# Side-chain swaps in a nanobody against a Pontibacter helix-turn-helix protein

The target, a helix-turn-helix protein from Pontibacter, possibly one domain of it: MIFVIVSSCSVVKQREELLKALGIKIKEARIAKGLSHVQLASEADIAVSQVWRIETGKVNVTVVTLYAIADALDVSIYELLDSSRRGI

The starting nanobody (VHH), numbered sequentially rather than by an antibody scheme: QVQLQESGGGLVQAGGSLRLSCAASRSLSSRYDLNWYRQPPGMQRELVATIDGRDDPYYADSVKGRFTISRDRARNTVYLQMNSLKPEDTGVYYCNAERVSSGGRALASYWGQGTQVTVSS

In silico complex, binder last:
């Protein structure tokens, strides 16, 4: 009972922290490449609001979108995901 | 299919305030994001603020804390409250409505004609 409750709460907080850490890494890579939100949105074929939501960790980004973002930023998807683990 | 009309621009002294309005020709569903862009003199158009279909606001770093975007769904109008204006805020301000898929793709985009904001020092 108690273990299950703690595990459920921990999983929810881990997802939120992962999405925020991923968003930070994407923002840093975008700035390093010199792209605006609009330019990244265009290159990844998503709405500018979706770039905002991804960078602020407000959406669970799809794998297809994440690959499109990584390609637009000329970085490995693993670089984005590995750093998100550390940012937790 | 969606017409947007900006208003509320003008000449204001540095430190002053303006409120821009963007009236839409019809009601827009939660699938529409509303954006404010600006084009400073001799520069490219830049994104200033977004209010998404769930009414979550987002701001460019240069305006965060000074500008507030809001939406009145009953009046089909989006507002940009601009406080503590600086000469760098001078430009033509454009309203933009963007229809967005559930996957986050932009499906359609509509633009207003723009309203001039001039901030004198």
């Amino acid at each position: 009972m108690i273990f299950v409750i703690v595990s459920s709460c921990s999983v929810v907080k881990q997802r939120e922290e992962l999405l925020k850490a991923l968003g930070i890494k994407i923002k840093e890579a975008r700035i390093a490449k010199g792209l605006s939100h609009v330019q990244l949105a265009s290159e990844a074929d998503i709405a500018v609001s979706q770039v905002w939501r991804i960078e602020t960790g407000k959406v669970n980004v799809t794998v297809v979108t994440l690959y499109a973002i990584a390609d637009a930023l000329d970085v490995s998807i693993y670089e984005l995901l590995d750093s998100s683990r550390r940012g937790i | 299919q969606v017409q947007l009309q900006e208003s509320g621009g003008g000449l204001v002294q540095a430190g002053g305030s303006l409120r821009l309005s963007c009236a839409a020709s019809r009601s827009l569903s939660s699938r529409y994001d509303l954006n404010w862009y600006r084009q400073p003199p001799g520069m490219q158009r830049e994104l200033v603020a977004t209010i998404d279909g769930r009414d979550d606001p987002y701001y460019a770093d240069s305006v965060k804390g000074r500008f507030t975007i809001s939406r009145d769904r009953a009046r089909n109008t989006v507002y940009l409250q601009m406080n503590s204006l600086k000469p760098e805020d001078t430009g033509v301000y454009y309203c933009n409505a963007e229809r967005v898929s559930s996957g986050g793709r932009a499906l359609a985009s509509y633009w207003g004609q723009g309203t001039q904001v001039t901030v004198s020092s």

The site centered on the target's helical residues Val48, Ser49, Gln50, Trp52 and Arg53, with loop residues Asp45, Ile46 and Ala47 just before them. The binder's CDR1 met target Ser49, CDR2 met Trp52 and Arg53, and CDR3 lay along the loop. Framework Leu47 of the binder rested on target Val38, Val48 and Trp52.

Nothing here was measured: all structures and binding effects are computed predictions. Each step was made on the template, meaning the best design up to that point, and compared with it. Swaps always refer to binder residues.

## The helix face and the loop before it

Step 1 combined Thr50Tyr with Ala106Phe and was strongly disfavored by the calculation. Binder Thr50 had hydrogen-bonded to target Trp52 and packed against it, while binder Ala106 sat on target Ala47. The variant could not be placed reliably. Two aromatic rings may have crowded places that suited small residues, but neither could be blamed individually.

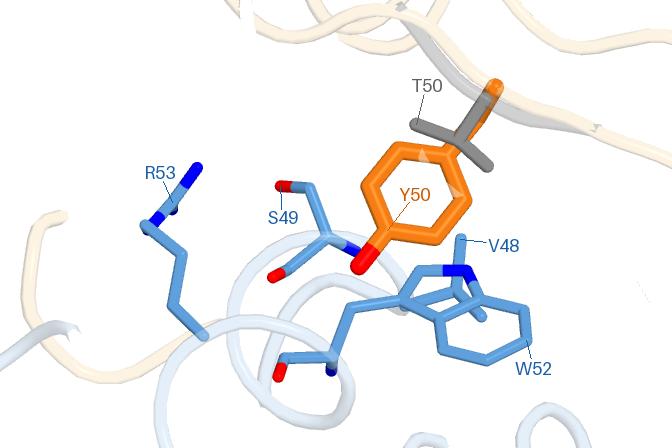
Thr50Tyr laid onto the earlier pose near target Val48, Ser49, Trp52 and Arg53, with the old side chain gray, the new one orange and target residues blue. Only one of the repeated predictions is pictured each time, with dashes for its possible hydrogen bonds; only those that persist from model to model count as bonds in the text.

Val100Gly, in step 2, was also heavily disfavored. The valine had leaned on target Ala47, and without it no dependable binding arrangement emerged. Glycine both removes a nonpolar surface and frees the backbone, so CDR3 may have lost its shape along with the contact.

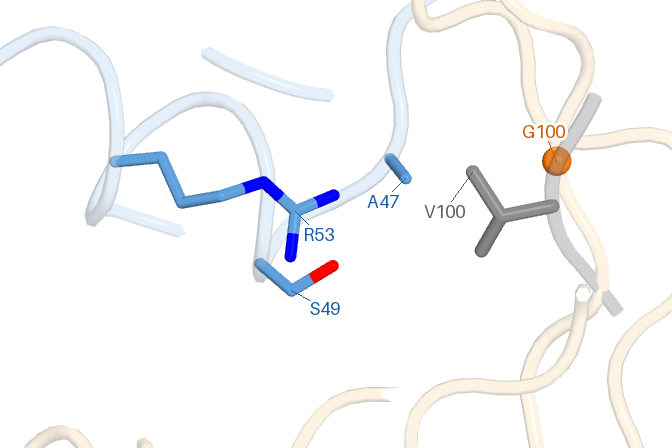
Val100Gly with target Ala47, Ser49 and Arg53.

The calculation was indifferent to step 3, Thr50Ile plus Glu98Asp. Isoleucine gave up the hydrogen bond to target Trp52 but packed against Val48, Ser49 and Trp52. Binder Glu98 had only grazed target Ala47 and Val48, and aspartate made no lasting contact. Nonpolar packing plausibly compensated for the missing bond. The template was kept.

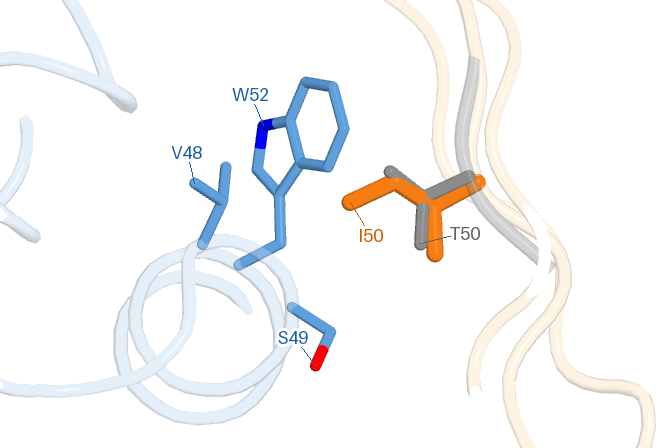
Thr50Ile with target Val48, Ser49 and Trp52.

Step 4, Ala106Gly, was disfavored. The alanine methyl had rested on target Ala47, whereas glycine hardly reached Ile46 or Ala47. Even this small piece of packing, or the backbone restraint that came with it, appeared useful.

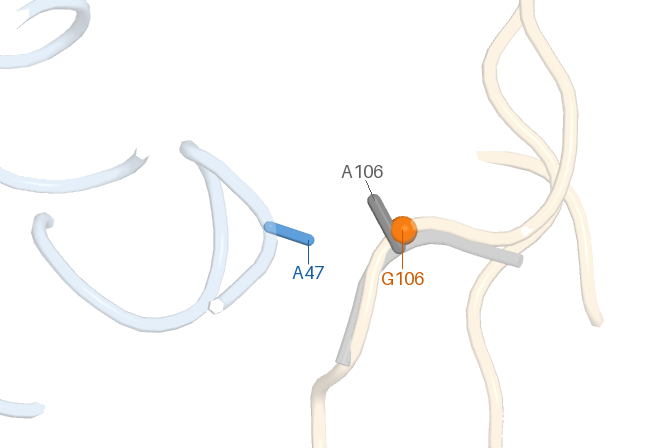
Ala106Gly with target Ala47.

The calculation likewise disfavored Tyr59Gly in step 5. Both residues only brushed target Trp52, so direct contact explained little. Elsewhere, binder Thr50 lost its hydrogen bond to Trp52 and binder Leu47 left target Val38, although new contacts formed, including a salt bridge from binder Asp33 to target Arg53. The tyrosine may have supported the binder's own structure.

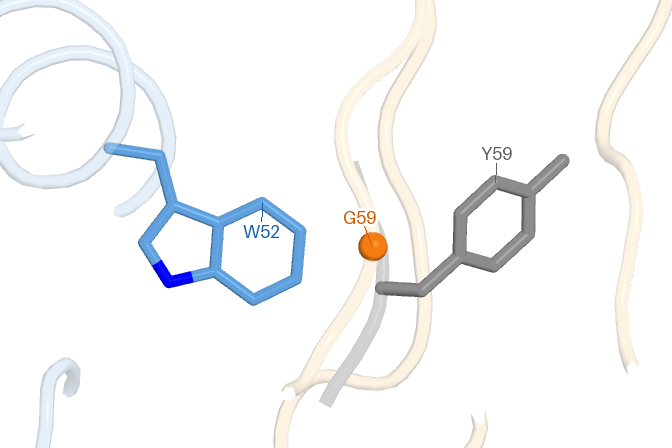
Tyr59Gly with target Trp52.

Step 6 paired Asp33Asn with Val100Gln and was disfavored by a wide margin. Binder Asp33 had hydrogen-bonded to target Ser49, and binder Val100 had covered target Ala47. With a charge removed and a branched nonpolar residue made polar, the model found no convincing placement. The two effects could not be separated.

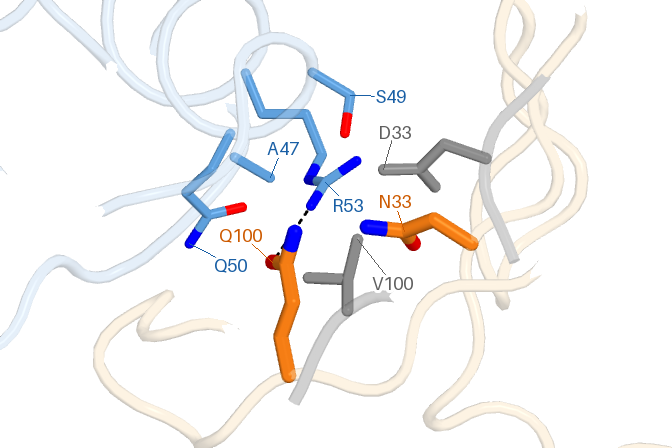
Val100Gln and Asp33Asn with target Ala47, Ser49, Gln50 and Arg53.

Asp33Ala with Thr50Glu, step 7, was disfavored, and the binder shifted on the target. Alanine lost the bond to target Ser49. The glutamate packed on target Trp52 and formed a salt bridge with Arg53, but binder Asp52 lost its own bridge to that arginine, and binder Leu47 slid from target Val38 and Val48 onto Ser49. The new ion pair thus seemed to replace an existing one, with packing disturbed along the way.

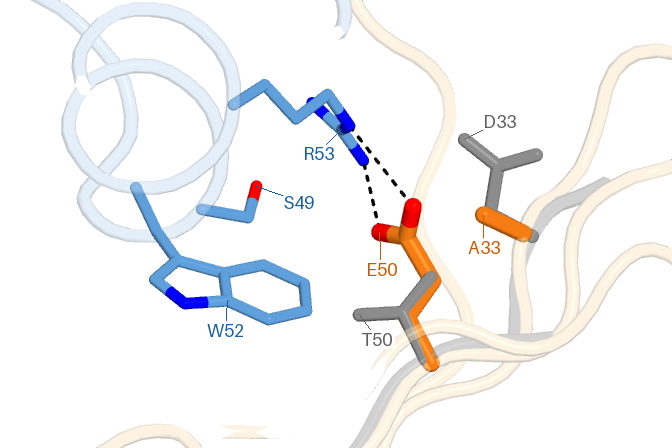
Thr50Glu and Asp33Ala with target Ser49, Trp52 and Arg53, the old binder laid onto the new pose.

## CDR3 along the target loop

Arg105Ala was neither favored nor disfavored in step 8. It removed a salt bridge to target Asp45 and left only glancing contact with the loop. That bridge apparently contributed little, as is common when water competes for both charges.

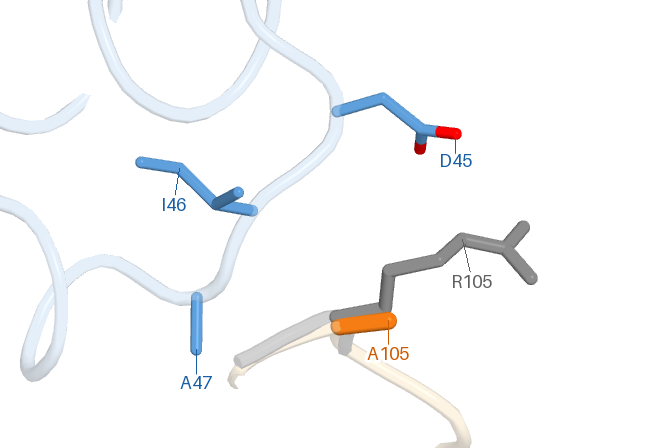
Arg105Ala with target Asp45, Ile46 and Ala47.

Step 9, Ala106Pro, also came out about even, and the template stayed. Proline packed on target Ile46 where alanine had packed on Ala47. Taken with the glycine result, this suggested that a compact nonpolar side chain mattered more than its exact partner.

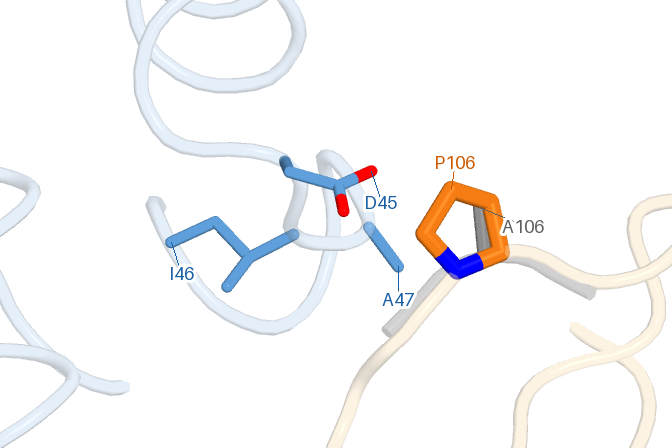
Ala106Pro with target Asp45, Ile46 and Ala47.

In step 10, the calculation strongly disfavored Asp52Trp together with Gly104Trp. Binder Asp52 had paired with target Arg53, and binder Gly104 had made a main-chain hydrogen bond to the backbone of target Ala47. No trustworthy complex was obtained. Losing the charge, forcing a large ring into a close backbone approach, or both could have been responsible.

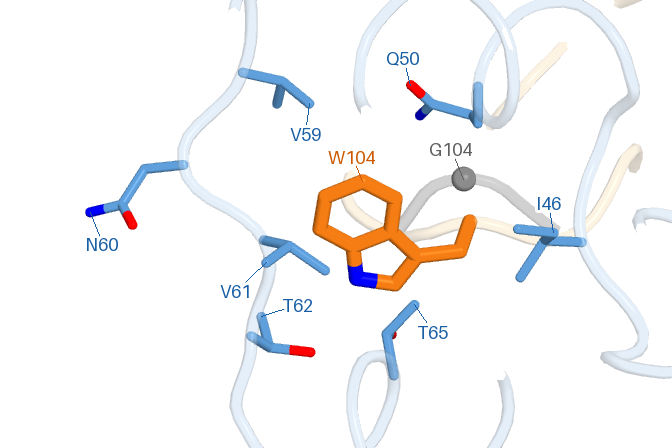
Gly104Trp with target Ile46, Gln50, Val59, Thr62 and Thr65.

## Around target Trp52 and Arg53

Step 11, Tyr58Ile, was favored by the calculation and became the template. The CDR2 tyrosine had packed only on target Trp52, while isoleucine reached Trp52, Arg53 and Lys58. The shorter, branched side chain probably fitted better against the indole and the hydrocarbon stems of the two basic residues.

The surrounding contacts adjusted too. Binder Asp33 gained a hydrogen bond to target Gln50, and binder Leu47 and Thr50 settled against target Ser49. Binder Thr50 lost its bond to target Trp52, binder Leu47 left target Val38, and binder Val100 left target Ala47, so these particular contacts did not appear essential.

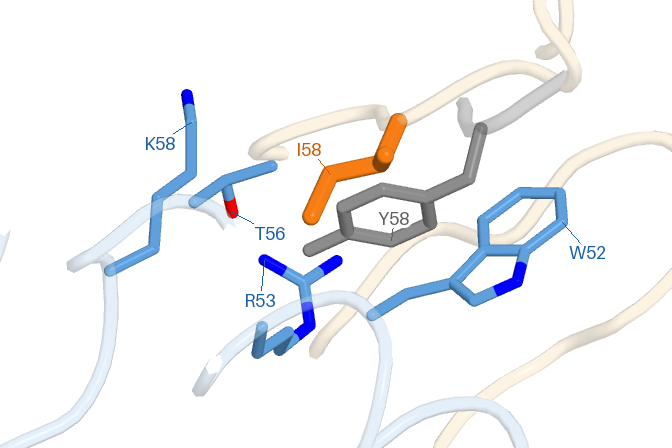
Tyr58Ile with target Trp52, Arg53, Thr56 and Lys58.

On this template, Asp52Phe in step 12 was disfavored. Aspartate had both packed against target Arg53 and paired with its charge, but the phenyl ring scarcely met it. Binder Asp33 picked up a bridge to the arginine while losing its bond to target Gln50 and its packing on Ser49. The backbone of binder Asp56 also let go of Arg53.

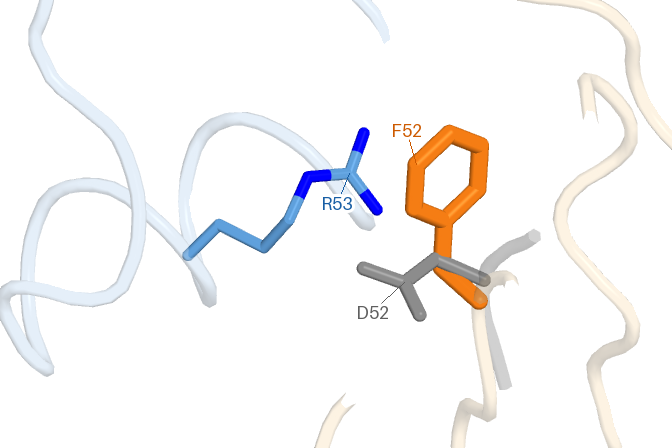
Asp52Phe with target Arg53.

Lengthening a CDR1 amide with Asn35Gln, step 13, was disfavored as well. Glutamine packed on target Ser49, which asparagine had only skimmed, but binder Asp33 lost its hydrogen bonds to Ser49 and Gln50. The extra methylene seemingly bought a modest contact by displacing a more valuable neighbor.

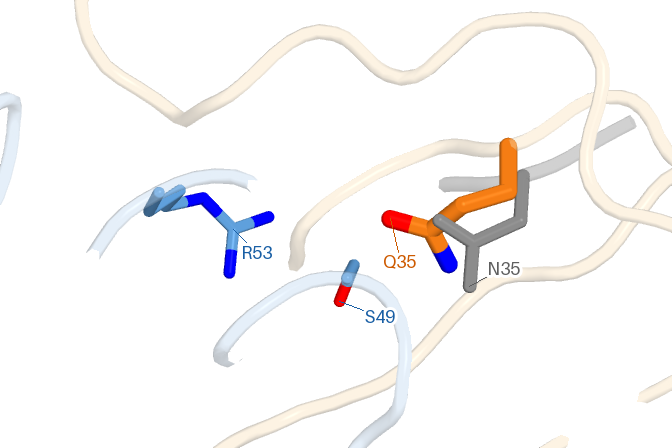
Asn35Gln with target Ser49 and Arg53.

The calculation disfavored Asp52Gly in step 14. The salt bridge and packing with target Arg53 disappeared, as did the backbone bond from binder Asp56. Once more, binder Asp33 paired with the arginine and lost target Gln50. Since large and tiny replacements behaved alike, the missing carboxylate was the likeliest cause.

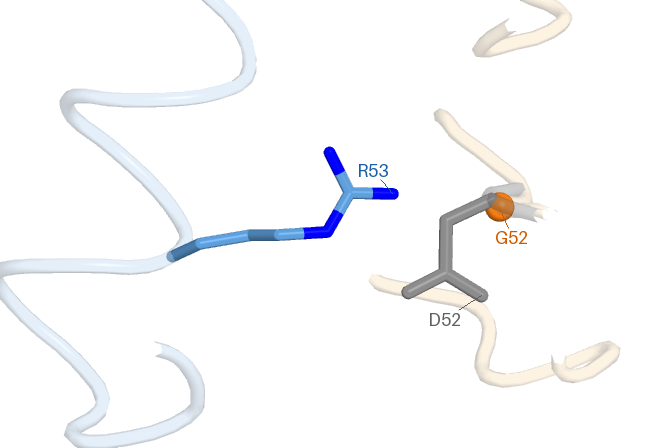
Asp52Gly with target Arg53.

Step 15 introduced Asp33Tyr and Ile58Asp, a disfavored combination. Tyrosine lay against target Arg53 instead of bonding to Ser49 and Gln50. The new aspartate hydrogen-bonded to target Thr56 and still touched Lys58, but abandoned Trp52 and Arg53. Binder Glu98 gained links to target Ser49 and Arg53, which apparently did not make up for the losses. Either swap could have contributed.

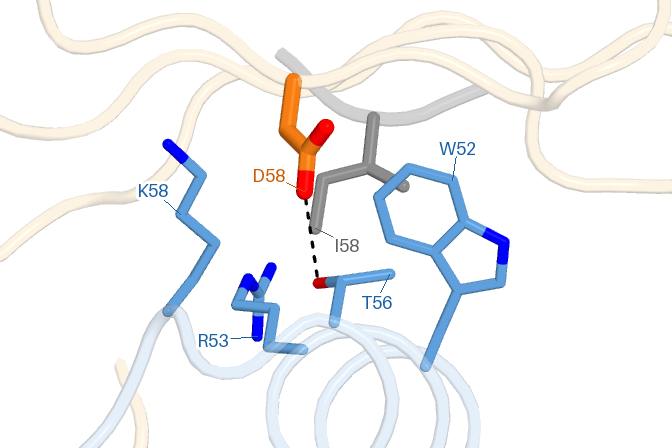
Ile58Asp with target Trp52, Arg53, Thr56 and Lys58.

## CDR contacts around the site

Arg105Lys made no real difference to the calculation in step 16 and was not adopted. Lysine preserved both the packing and the salt bridge with target Asp45. Alanine had also been tolerated earlier, so this CDR3 position looked permissive.

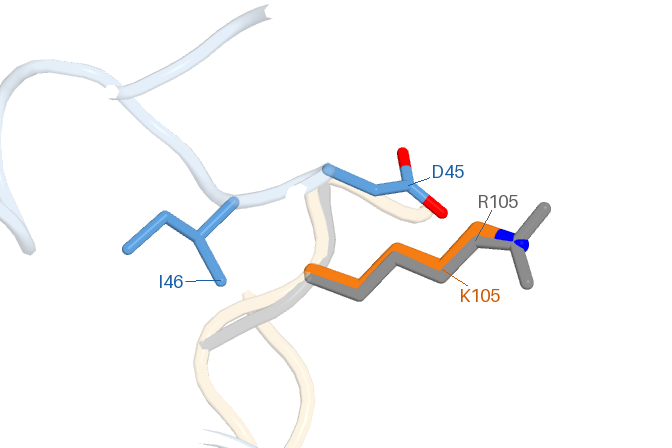
Arg105Lys with target Asp45 and Ile46.

Step 17, Pro57Val in CDR2, was disfavored. Neither residue had much contact with the target. However, binder Asp52 stopped packing on target Arg53, and binder Asp33 exchanged its Gln50 bond and Ser49 packing for a bridge to that arginine. Proline's rigid ring may have held CDR2 in a useful shape.

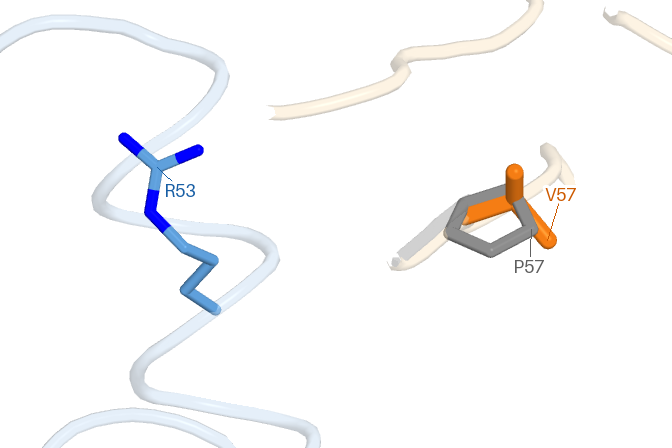
Pro57Val with target Arg53.

Gly104Ser with Arg105Val, step 18, was favored and became the template. Serine kept the backbone hydrogen bond to target Ala47, added a hydrogen bond to Gln50, and packed on Ile46 and Gln50. Valine gave up the bridge to target Asp45, and binder Ile58 lost touch with target Lys58. The new contacts made serine the more plausible source of the gain, but neither swap was tested alone.

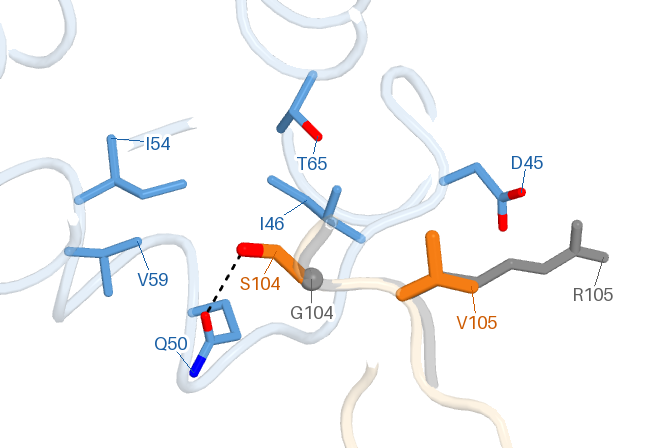
Gly104Ser and Arg105Val with target Asp45, Ile46, Gln50, Ile54, Val59 and Thr65.

Step 19 tested Asp33Tyr by itself, and the calculation strongly disfavored it. The ring packed on target Gln50 and Arg53, but the hydrogen bonds to Ser49 and Gln50 were gone. A new bond from binder Glu98 to target Ser49 did not rescue the design. This polar spot seemed to need a short acceptor more than additional surface.

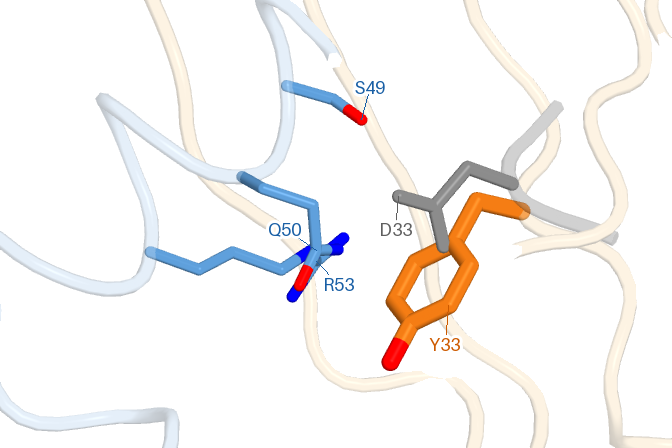
Asp33Tyr with target Ser49, Gln50 and Arg53.

## The whole interface

The best design came from step 18 and carried Tyr58Ile, Gly104Ser and Arg105Val. The calculation strongly favored it over the start, although its predicted interface was only moderately confident.

Its sequence: QVQLQESGGGLVQAGGSLRLSCAASRSLSSRYDLNWYRQPPGMQRELVATIDGRDDPIYADSVKGRFTISRDRARNTVYLQMNSLKPEDTGVYYCNAERVSSGSVALASYWGQGTQVTVSS

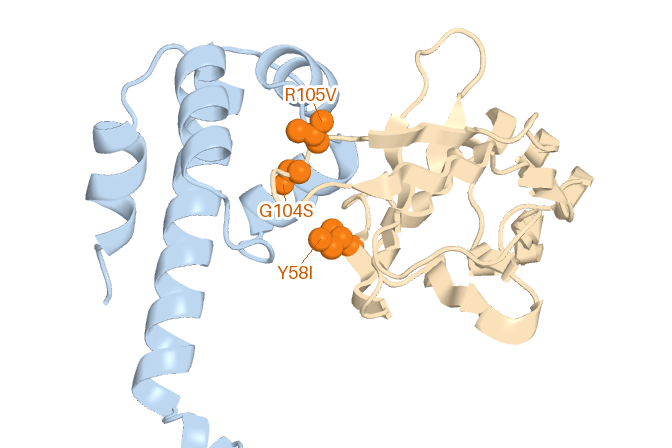
The final complex, with the target pale blue, the binder pale orange and side chains that differ from the start as orange spheres.

The predictions favored a binder that met the polar part of the helix with short acidic side chains: Asp33 hydrogen-bonding to target Ser49 and Gln50, and Asp52 pairing with target Arg53. Binder Asp56 added salt bridges to target Arg53 and Lys58, though it was never varied. Around target Trp52, they favored compact packing from binder Ile58, alongside Leu47, Thr50 and Ala60.

In CDR3, the preferred arrangement kept Val100, a small nonpolar residue at 106, and a small residue at 104 whose backbone could reach target Ala47, with serine there also engaging target Gln50. Position 105 did not appear to need a charge.

The predictions argued against aromatic rings at binder positions 33 and 52, glycine at 52, 59, 100 or 106, lengthening Asn35 to glutamine, and trading Pro57 for valine. New contacts generally failed to pay when they came at the expense of the hydrogen bonds made by binder Asp33.